# Side-chain swaps in a proline racemase minibinder

The target was proline racemase.

Target sequence: MIYDAENTFLWQKDVASVGTGGIDSDVVYLGKGDAVQPLWLAVTVSAPLSDDATVTVETSEKETMAGKKTLGTFTLAKGERKLAAKLPVGVLGYVRVHVAAASGTLGAAKMNAVLVLDTDL

Starting binder: GASERDIRRFMRRHFRRSRKLIRRYYRKLRKNPGDQKAFRKMKRLWRRELRILRRKFPGVSHMELKLIFHKYVYHD

All structures and binding outcomes here were computed, and none was measured.

## 1. Lys43 and His62

Tyrosine went in place of the binder's Lys43 and glutamate in place of His62. The lysine had contacted the target's Ala5, Thr8 and Asp26, the histidine its Tyr29 and Leu30. Computed binding went down. Tyr43 lacked the lysine's salt bridge to Asp26, and Glu62 brought negative charge near the target's Glu6; either could have been responsible.

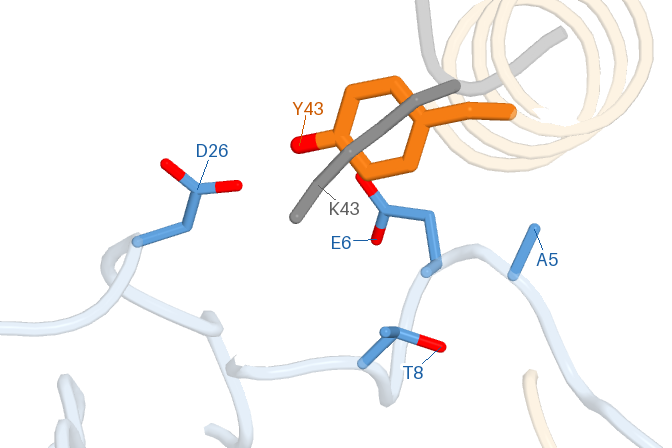
Tyrosine (orange) in place of Lys43 (gray), with target Ala5, Glu6, Thr8 and Asp26 (blue). The close-ups each come from a single predicted structure, whose polar contacts are dashed; only those that persist from model to model count as bonds in the text.

## 2. Met63

This design had isoleucine in place of Met63, a third-helix residue resting against the target's Leu39. It was a better predicted binder and became the best design so far. Ile63 packed against target Leu30 instead, and its stiffer, branched shape may have suited this hydrophobic patch.

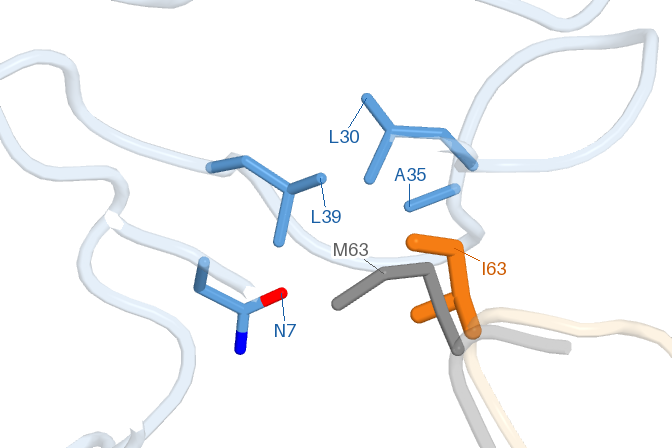
Isoleucine in place of Met63, with target Leu30, Ala35 and Leu39.

## 3. His70

Arginine was put in place of His70, which lay against the target's Tyr3. The predicted effect was positive, and the swap was kept. Arg70 retained that contact and formed a salt bridge with target Asp120, probably thanks to its longer reach and positive charge.

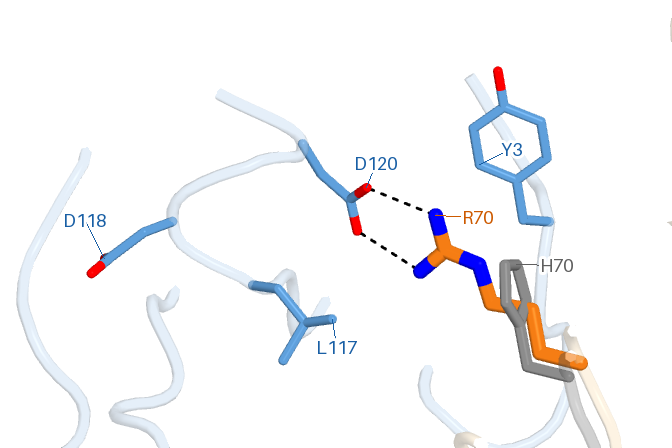
Arginine in place of His70, with target Tyr3, Leu117 and Asp120.

## 4. Lys43

Tyrosine was tried alone in place of Lys43, which paired with the target's Asp26 and hydrogen-bonded to the Ala5 and Thr8 backbone. Computed binding fell sharply. The complex could not be modelled reliably, so the missing positive charge was only a possible explanation.

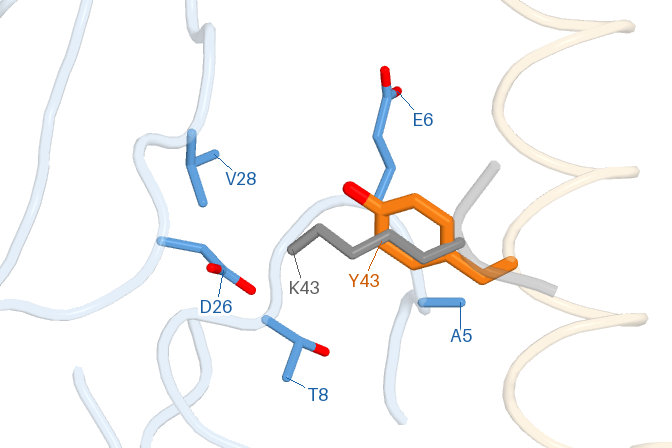
Tyrosine in place of Lys43, with target Ala5, Thr8 and Asp26.

## 5. Leu67

Valine went in place of Leu67, which touched the target's Leu117. The swap was predicted to be harmful. Val67 still reached Leu117, perhaps less snugly, while a salt bridge from binder Arg40 to target Asp26 disappeared.

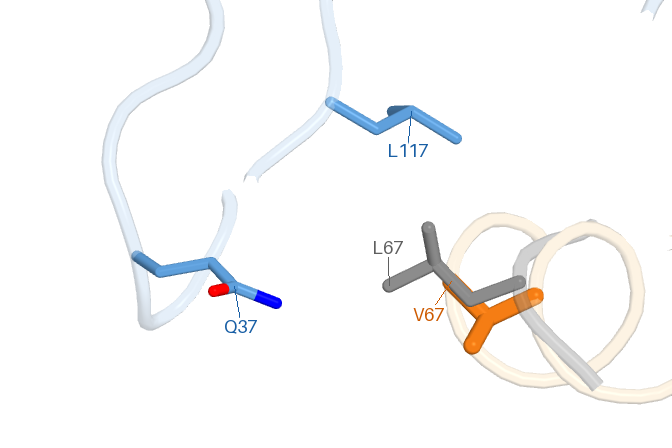
Valine in place of Leu67, with target Gln37 and Leu117.

## 6. Gln36

Asparagine stood in place of Gln36, a second-helix residue hydrogen-bonded to the backbone of target Trp11. This design was a poorer predicted binder. Asn36 only grazed Trp11, suggesting that the same amide on a shorter side chain could not span the gap.

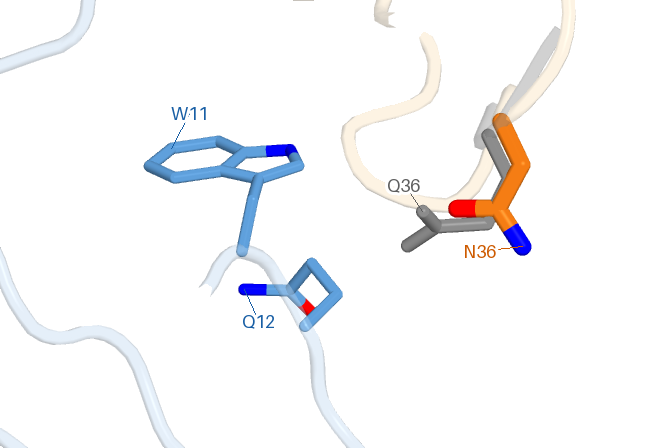
Asparagine in place of Gln36, with target Trp11 and Gln12.

## 7. His62 and Lys66

This design combined phenylalanine in place of His62 with arginine in place of Lys66. The histidine had leaned on target Tyr29 and Leu30; the lysine had hydrogen-bonded to Asn7 and the Tyr29 backbone. The predicted effect was strongly negative. Phe62 kept the packing, whereas Arg66 traded the hydrogen bonds for a salt bridge with target Asp4. That trade was a plausible cause, though neither swap was tested alone.

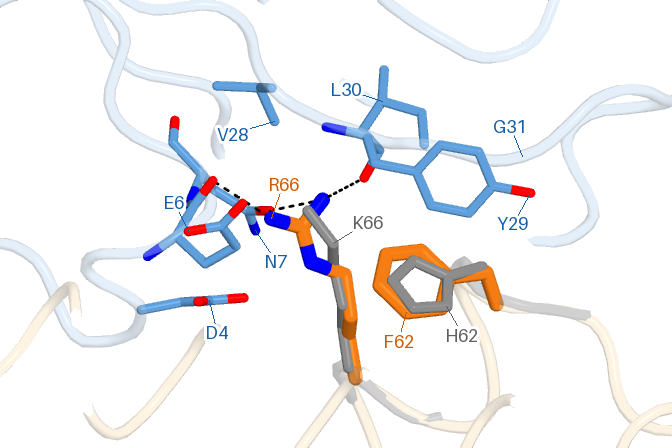
Phenylalanine in place of His62 and arginine in place of Lys66, with target Asp4, Asn7, Tyr29 and Leu30.

## 8. Gln36

Leucine was placed where Gln36 had hydrogen-bonded to the target's Trp11 backbone. Computed binding went down. Leu36 merely brushed Trp11 and Gln12, and having no polar tip to offer the backbone probably cost it.

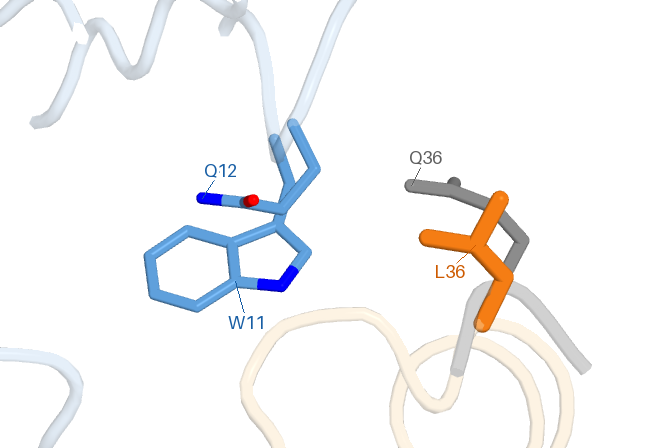
Leucine in place of Gln36, with target Trp11 and Gln12.

## 9. Ser61 and Glu64

Aspartate went in place of Ser61, in a binder loop, and tyrosine in place of Glu64, on the third helix. Neither old residue consistently touched the target. Together the swaps were predicted to be helpful, and both were carried forward. Asp61 skimmed target Val36 and Tyr64 made no lasting contact, so their own contacts did not explain the gain. Elsewhere, binder Lys43 added a hydrogen bond to the target's Glu6 backbone.

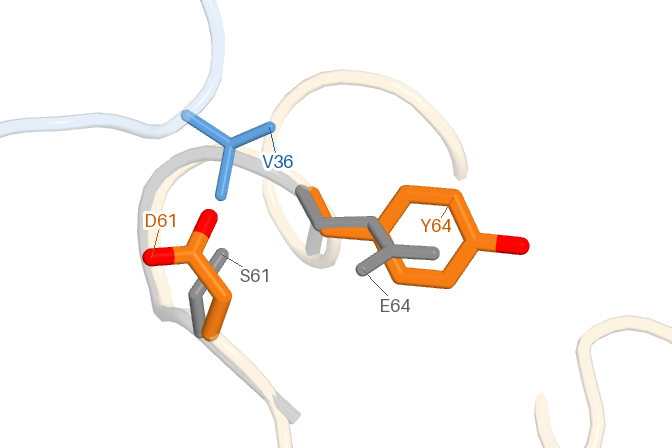
Aspartate in place of Ser61 and tyrosine in place of Glu64, with target Val36.

## 10. Arg40 and Ile63

The swaps were glutamine in place of Arg40, which paired with target Asp26, and methionine in place of Ile63, now nestled against Leu30, Ala35 and Leu39. The result was a poorer predicted binder than the best design so far. Gln40 lost the salt bridge, while Met63 kept the same neighbors. Both may have contributed, since methionine had also trailed isoleucine in design 2.

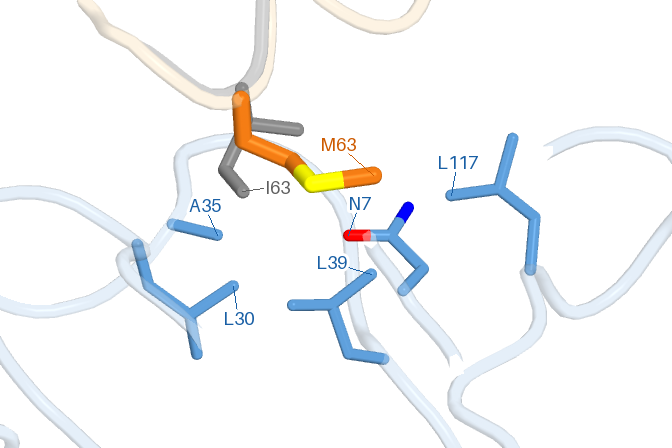
Methionine in place of Ile63, with target Leu30, Ala35 and Leu39.

## 11. Lys43 and Lys66

Arginine went in place of Lys43 and glutamine in place of Lys66. The first lysine had engaged the target's Asp26 and its backbone at Ala5, Glu6 and Thr8; the second, Glu6, Asn7 and the Tyr29 backbone. Computed binding dropped steeply. Arg43 kept the Asp26 salt bridge without the backbone bonds, and Gln66 held only Asn7. Losses at either position could account for the drop.

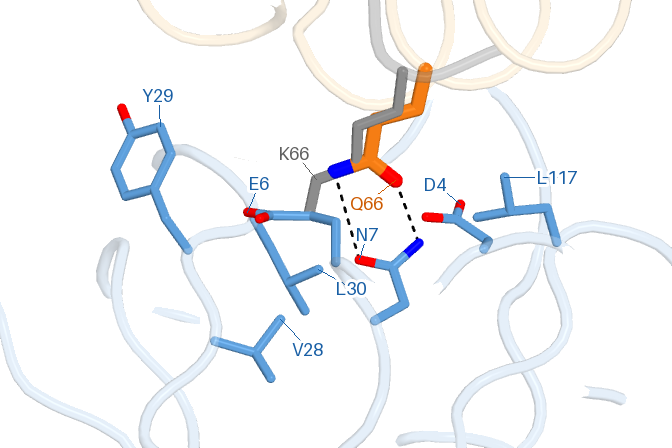
Glutamine in place of Lys66, with target Glu6, Asn7 and Tyr29.

## 12. Lys66

Glutamate was tried in place of Lys66, which formed a salt bridge with target Glu6 and hydrogen bonds with Asn7 and the Tyr29 backbone. The swap was predicted to be very harmful. Glu66 kept only the Asn7 bond and sat near target Asp4, likely adding repulsion to the lost attraction.

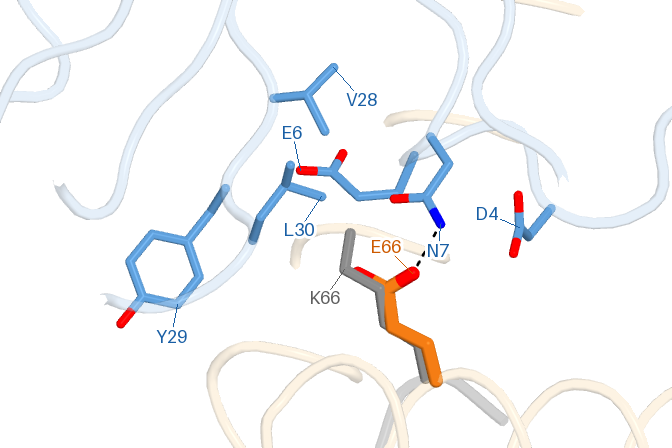
Glutamate in place of Lys66, with target Asp4, Glu6, Asn7 and Tyr29.

## 13. Lys66

Isoleucine in place of Lys66 put a hydrophobic side chain where the lysine had met target Glu6, Asn7 and Tyr29. This was a much poorer predicted binder. Ile66 made only glancing contacts. Every replacement at this position lost the Tyr29 backbone bond, suggesting that the site needed lysine's particular reach and amino group.

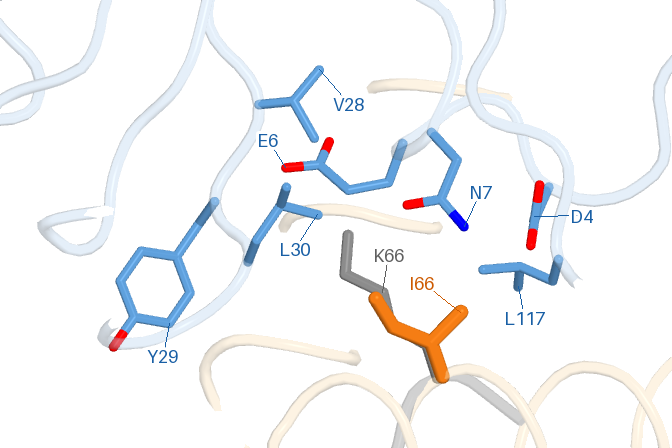
Isoleucine in place of Lys66, with target Asp4, Asn7, Tyr29 and Leu117.

## 14. Gln36

Serine went in place of Gln36, by now hydrogen-bonded to the target backbone at both Trp11 and Gln12. The predicted effect was negative. Ser36 had no regular contact with the target; like asparagine, it was polar but apparently too short.

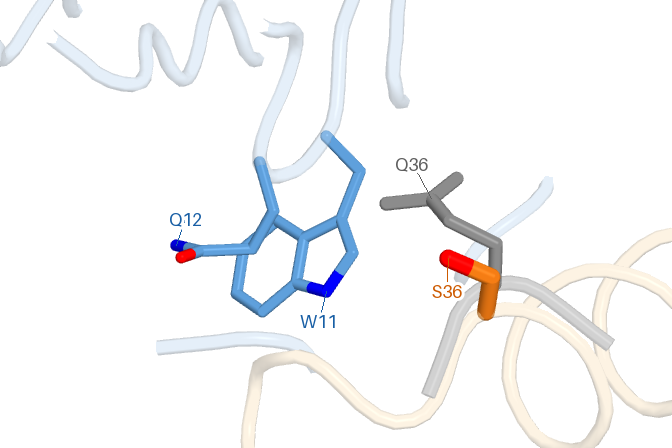
Serine in place of Gln36, with target Trp11 and Gln12.

## 15. Gly34

This design had tyrosine in place of Gly34, a loop residue at the fringe of target Gln12. Computed binding went down substantially. Tyr34 packed against Gln12, and binder Lys43 lost its bond to the target's Glu6 backbone. The contacts hardly explained so large a drop; the loop may have needed glycine's backbone freedom.

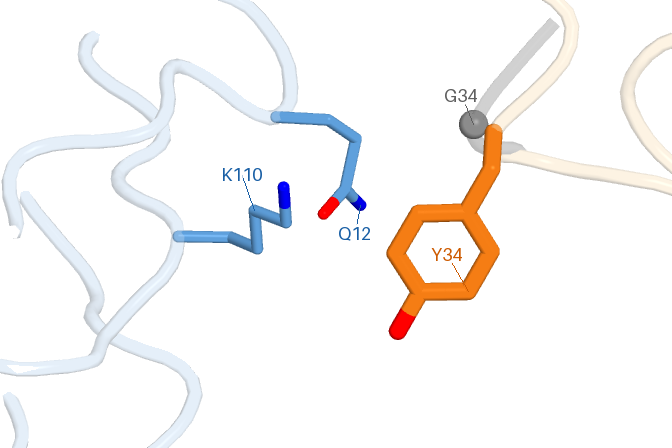
Tyrosine in place of Gly34, with target Gln12 and Lys110.

## 16. Lys43

Tyrosine in place of Lys43 was tried on the best design so far, where the lysine bound target Asp26 and the backbone of Ala5, Glu6 and Thr8. The swap was predicted to be harmful. Tyr43 packed against Ala5, Glu6 and Asp26 and hydrogen-bonded to the Val27 backbone, which apparently did not make up for the lysine's lost salt bridge and hydrogen bonds.

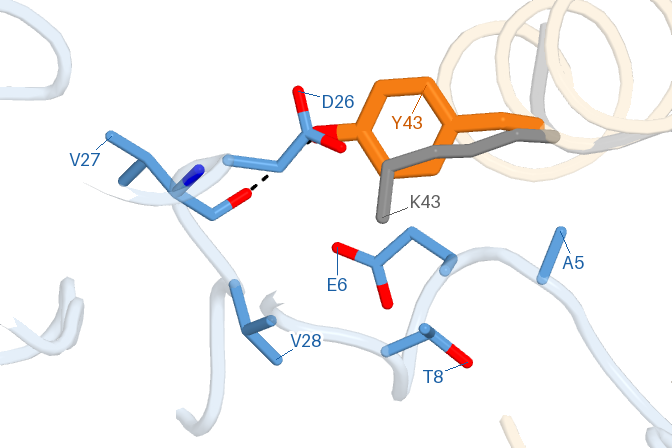
Tyrosine in place of Lys43, with target Ala5, Glu6, Asp26 and Val27.

## 17. Phe39 and Leu67

Glutamate went in place of Phe39, which sat among target Ile2, Ala5, Thr8 and Trp11, and isoleucine in place of Leu67, which touched Leu117. The predicted effect was severely negative. No dependable bound arrangement emerged. Putting a charge into a largely hydrophobic patch was the likelier cause, but the swaps were not separated.

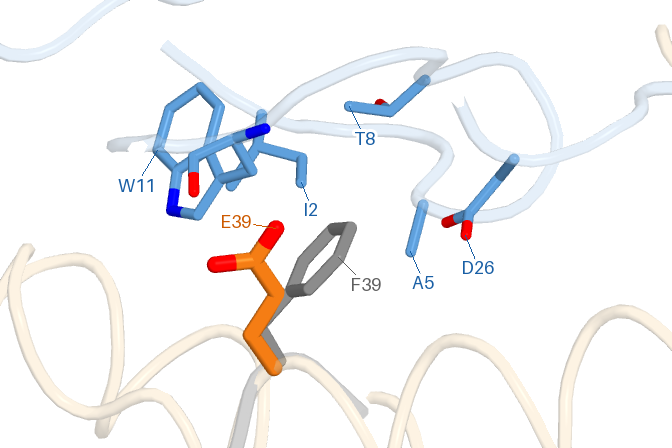
Glutamate in place of Phe39, overlaid on the earlier design's pose, with target Ile2, Ala5, Thr8 and Trp11.

## 18. Leu50

Tyrosine stood in place of Leu50, which rested on the target's Glu6. This design was a far poorer predicted binder. Tyr50 found no stable partner, and the binder's Phe39, Lys43 and Arg54 each lost contact or bonding with a target residue. The bulkier ring may have unsettled the second helix.

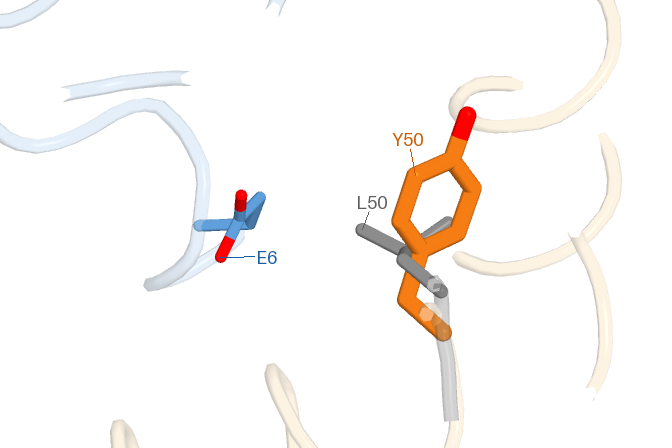
Tyrosine in place of Leu50, with target Glu6.

## 19. Arg40 and Lys43

Glutamate went in place of Arg40 and isoleucine in place of Lys43. Both old residues had paired with target Asp26, and the lysine had also bonded to nearby target backbone. Computed binding fell a long way. Glu40 no longer engaged the target and Ile43 touched only Ala5. Binder Arg47 took up Asp26, apparently without making good the combined loss.

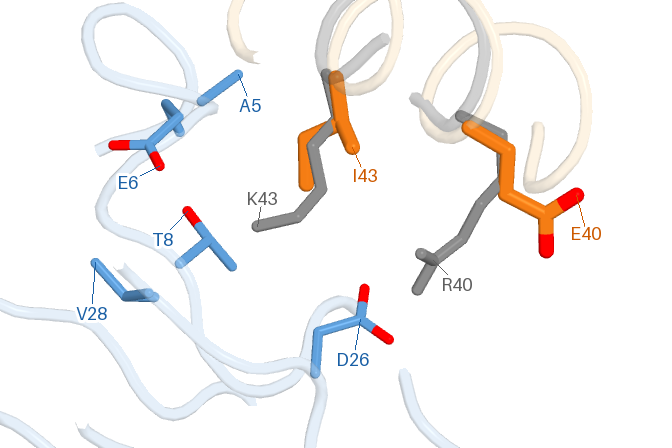
Glutamate in place of Arg40 and isoleucine in place of Lys43, with target Ala5, Thr8 and Asp26.

## The best design and what the target wants

Design 9 was the best overall, with Asp61, Ile63, Tyr64 and Arg70. It was a far better predicted binder than the start, and its interface was modelled with confidence.

Final binder: GASERDIRRFMRRHFRRSRKLIRRYYRKLRKNPGDQKAFRKMKRLWRRELRILRRKFPGVDHIYLKLIFRKYVYHD

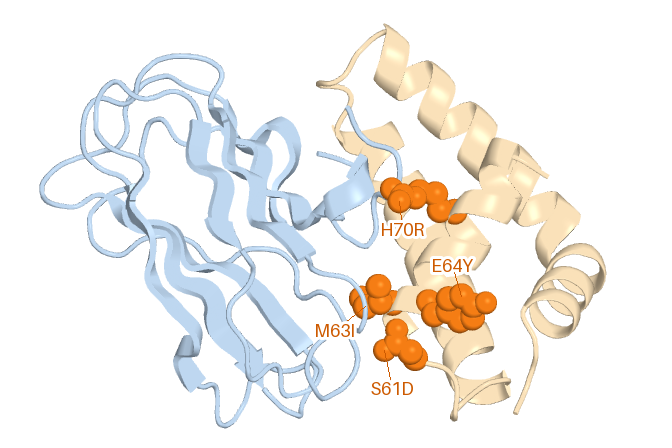
The final complex, with the target pale blue, the binder pale orange and the changed side chains as orange spheres.

The predictions favor positive side chains facing the target's acidic residues: lysine at binder position 43 for Asp26, lysine at 66 for Glu6, and arginine at 70 for Asp120. Arg40 also reached Asp26, though it was never swapped alone. Both lysines additionally hydrogen-bonded to target backbone, as did Gln36, which seemed to need both its length and its polar tip.

For packing, they favor isoleucine at 63 against the target's Leu30, Ala35 and Leu39, leucine at 67 against Leu117, leucine at 50 against Glu6, and probably phenylalanine at 39 beside Ile2 and Trp11. Asp61 and Tyr64 were favored as a pair, for unclear reasons.

The predictions argue against negative charge near the target's Asp4, Glu6 or Asp26, against replacing either key lysine or shortening Gln36, and against bulky rings at binder positions 34 and 50.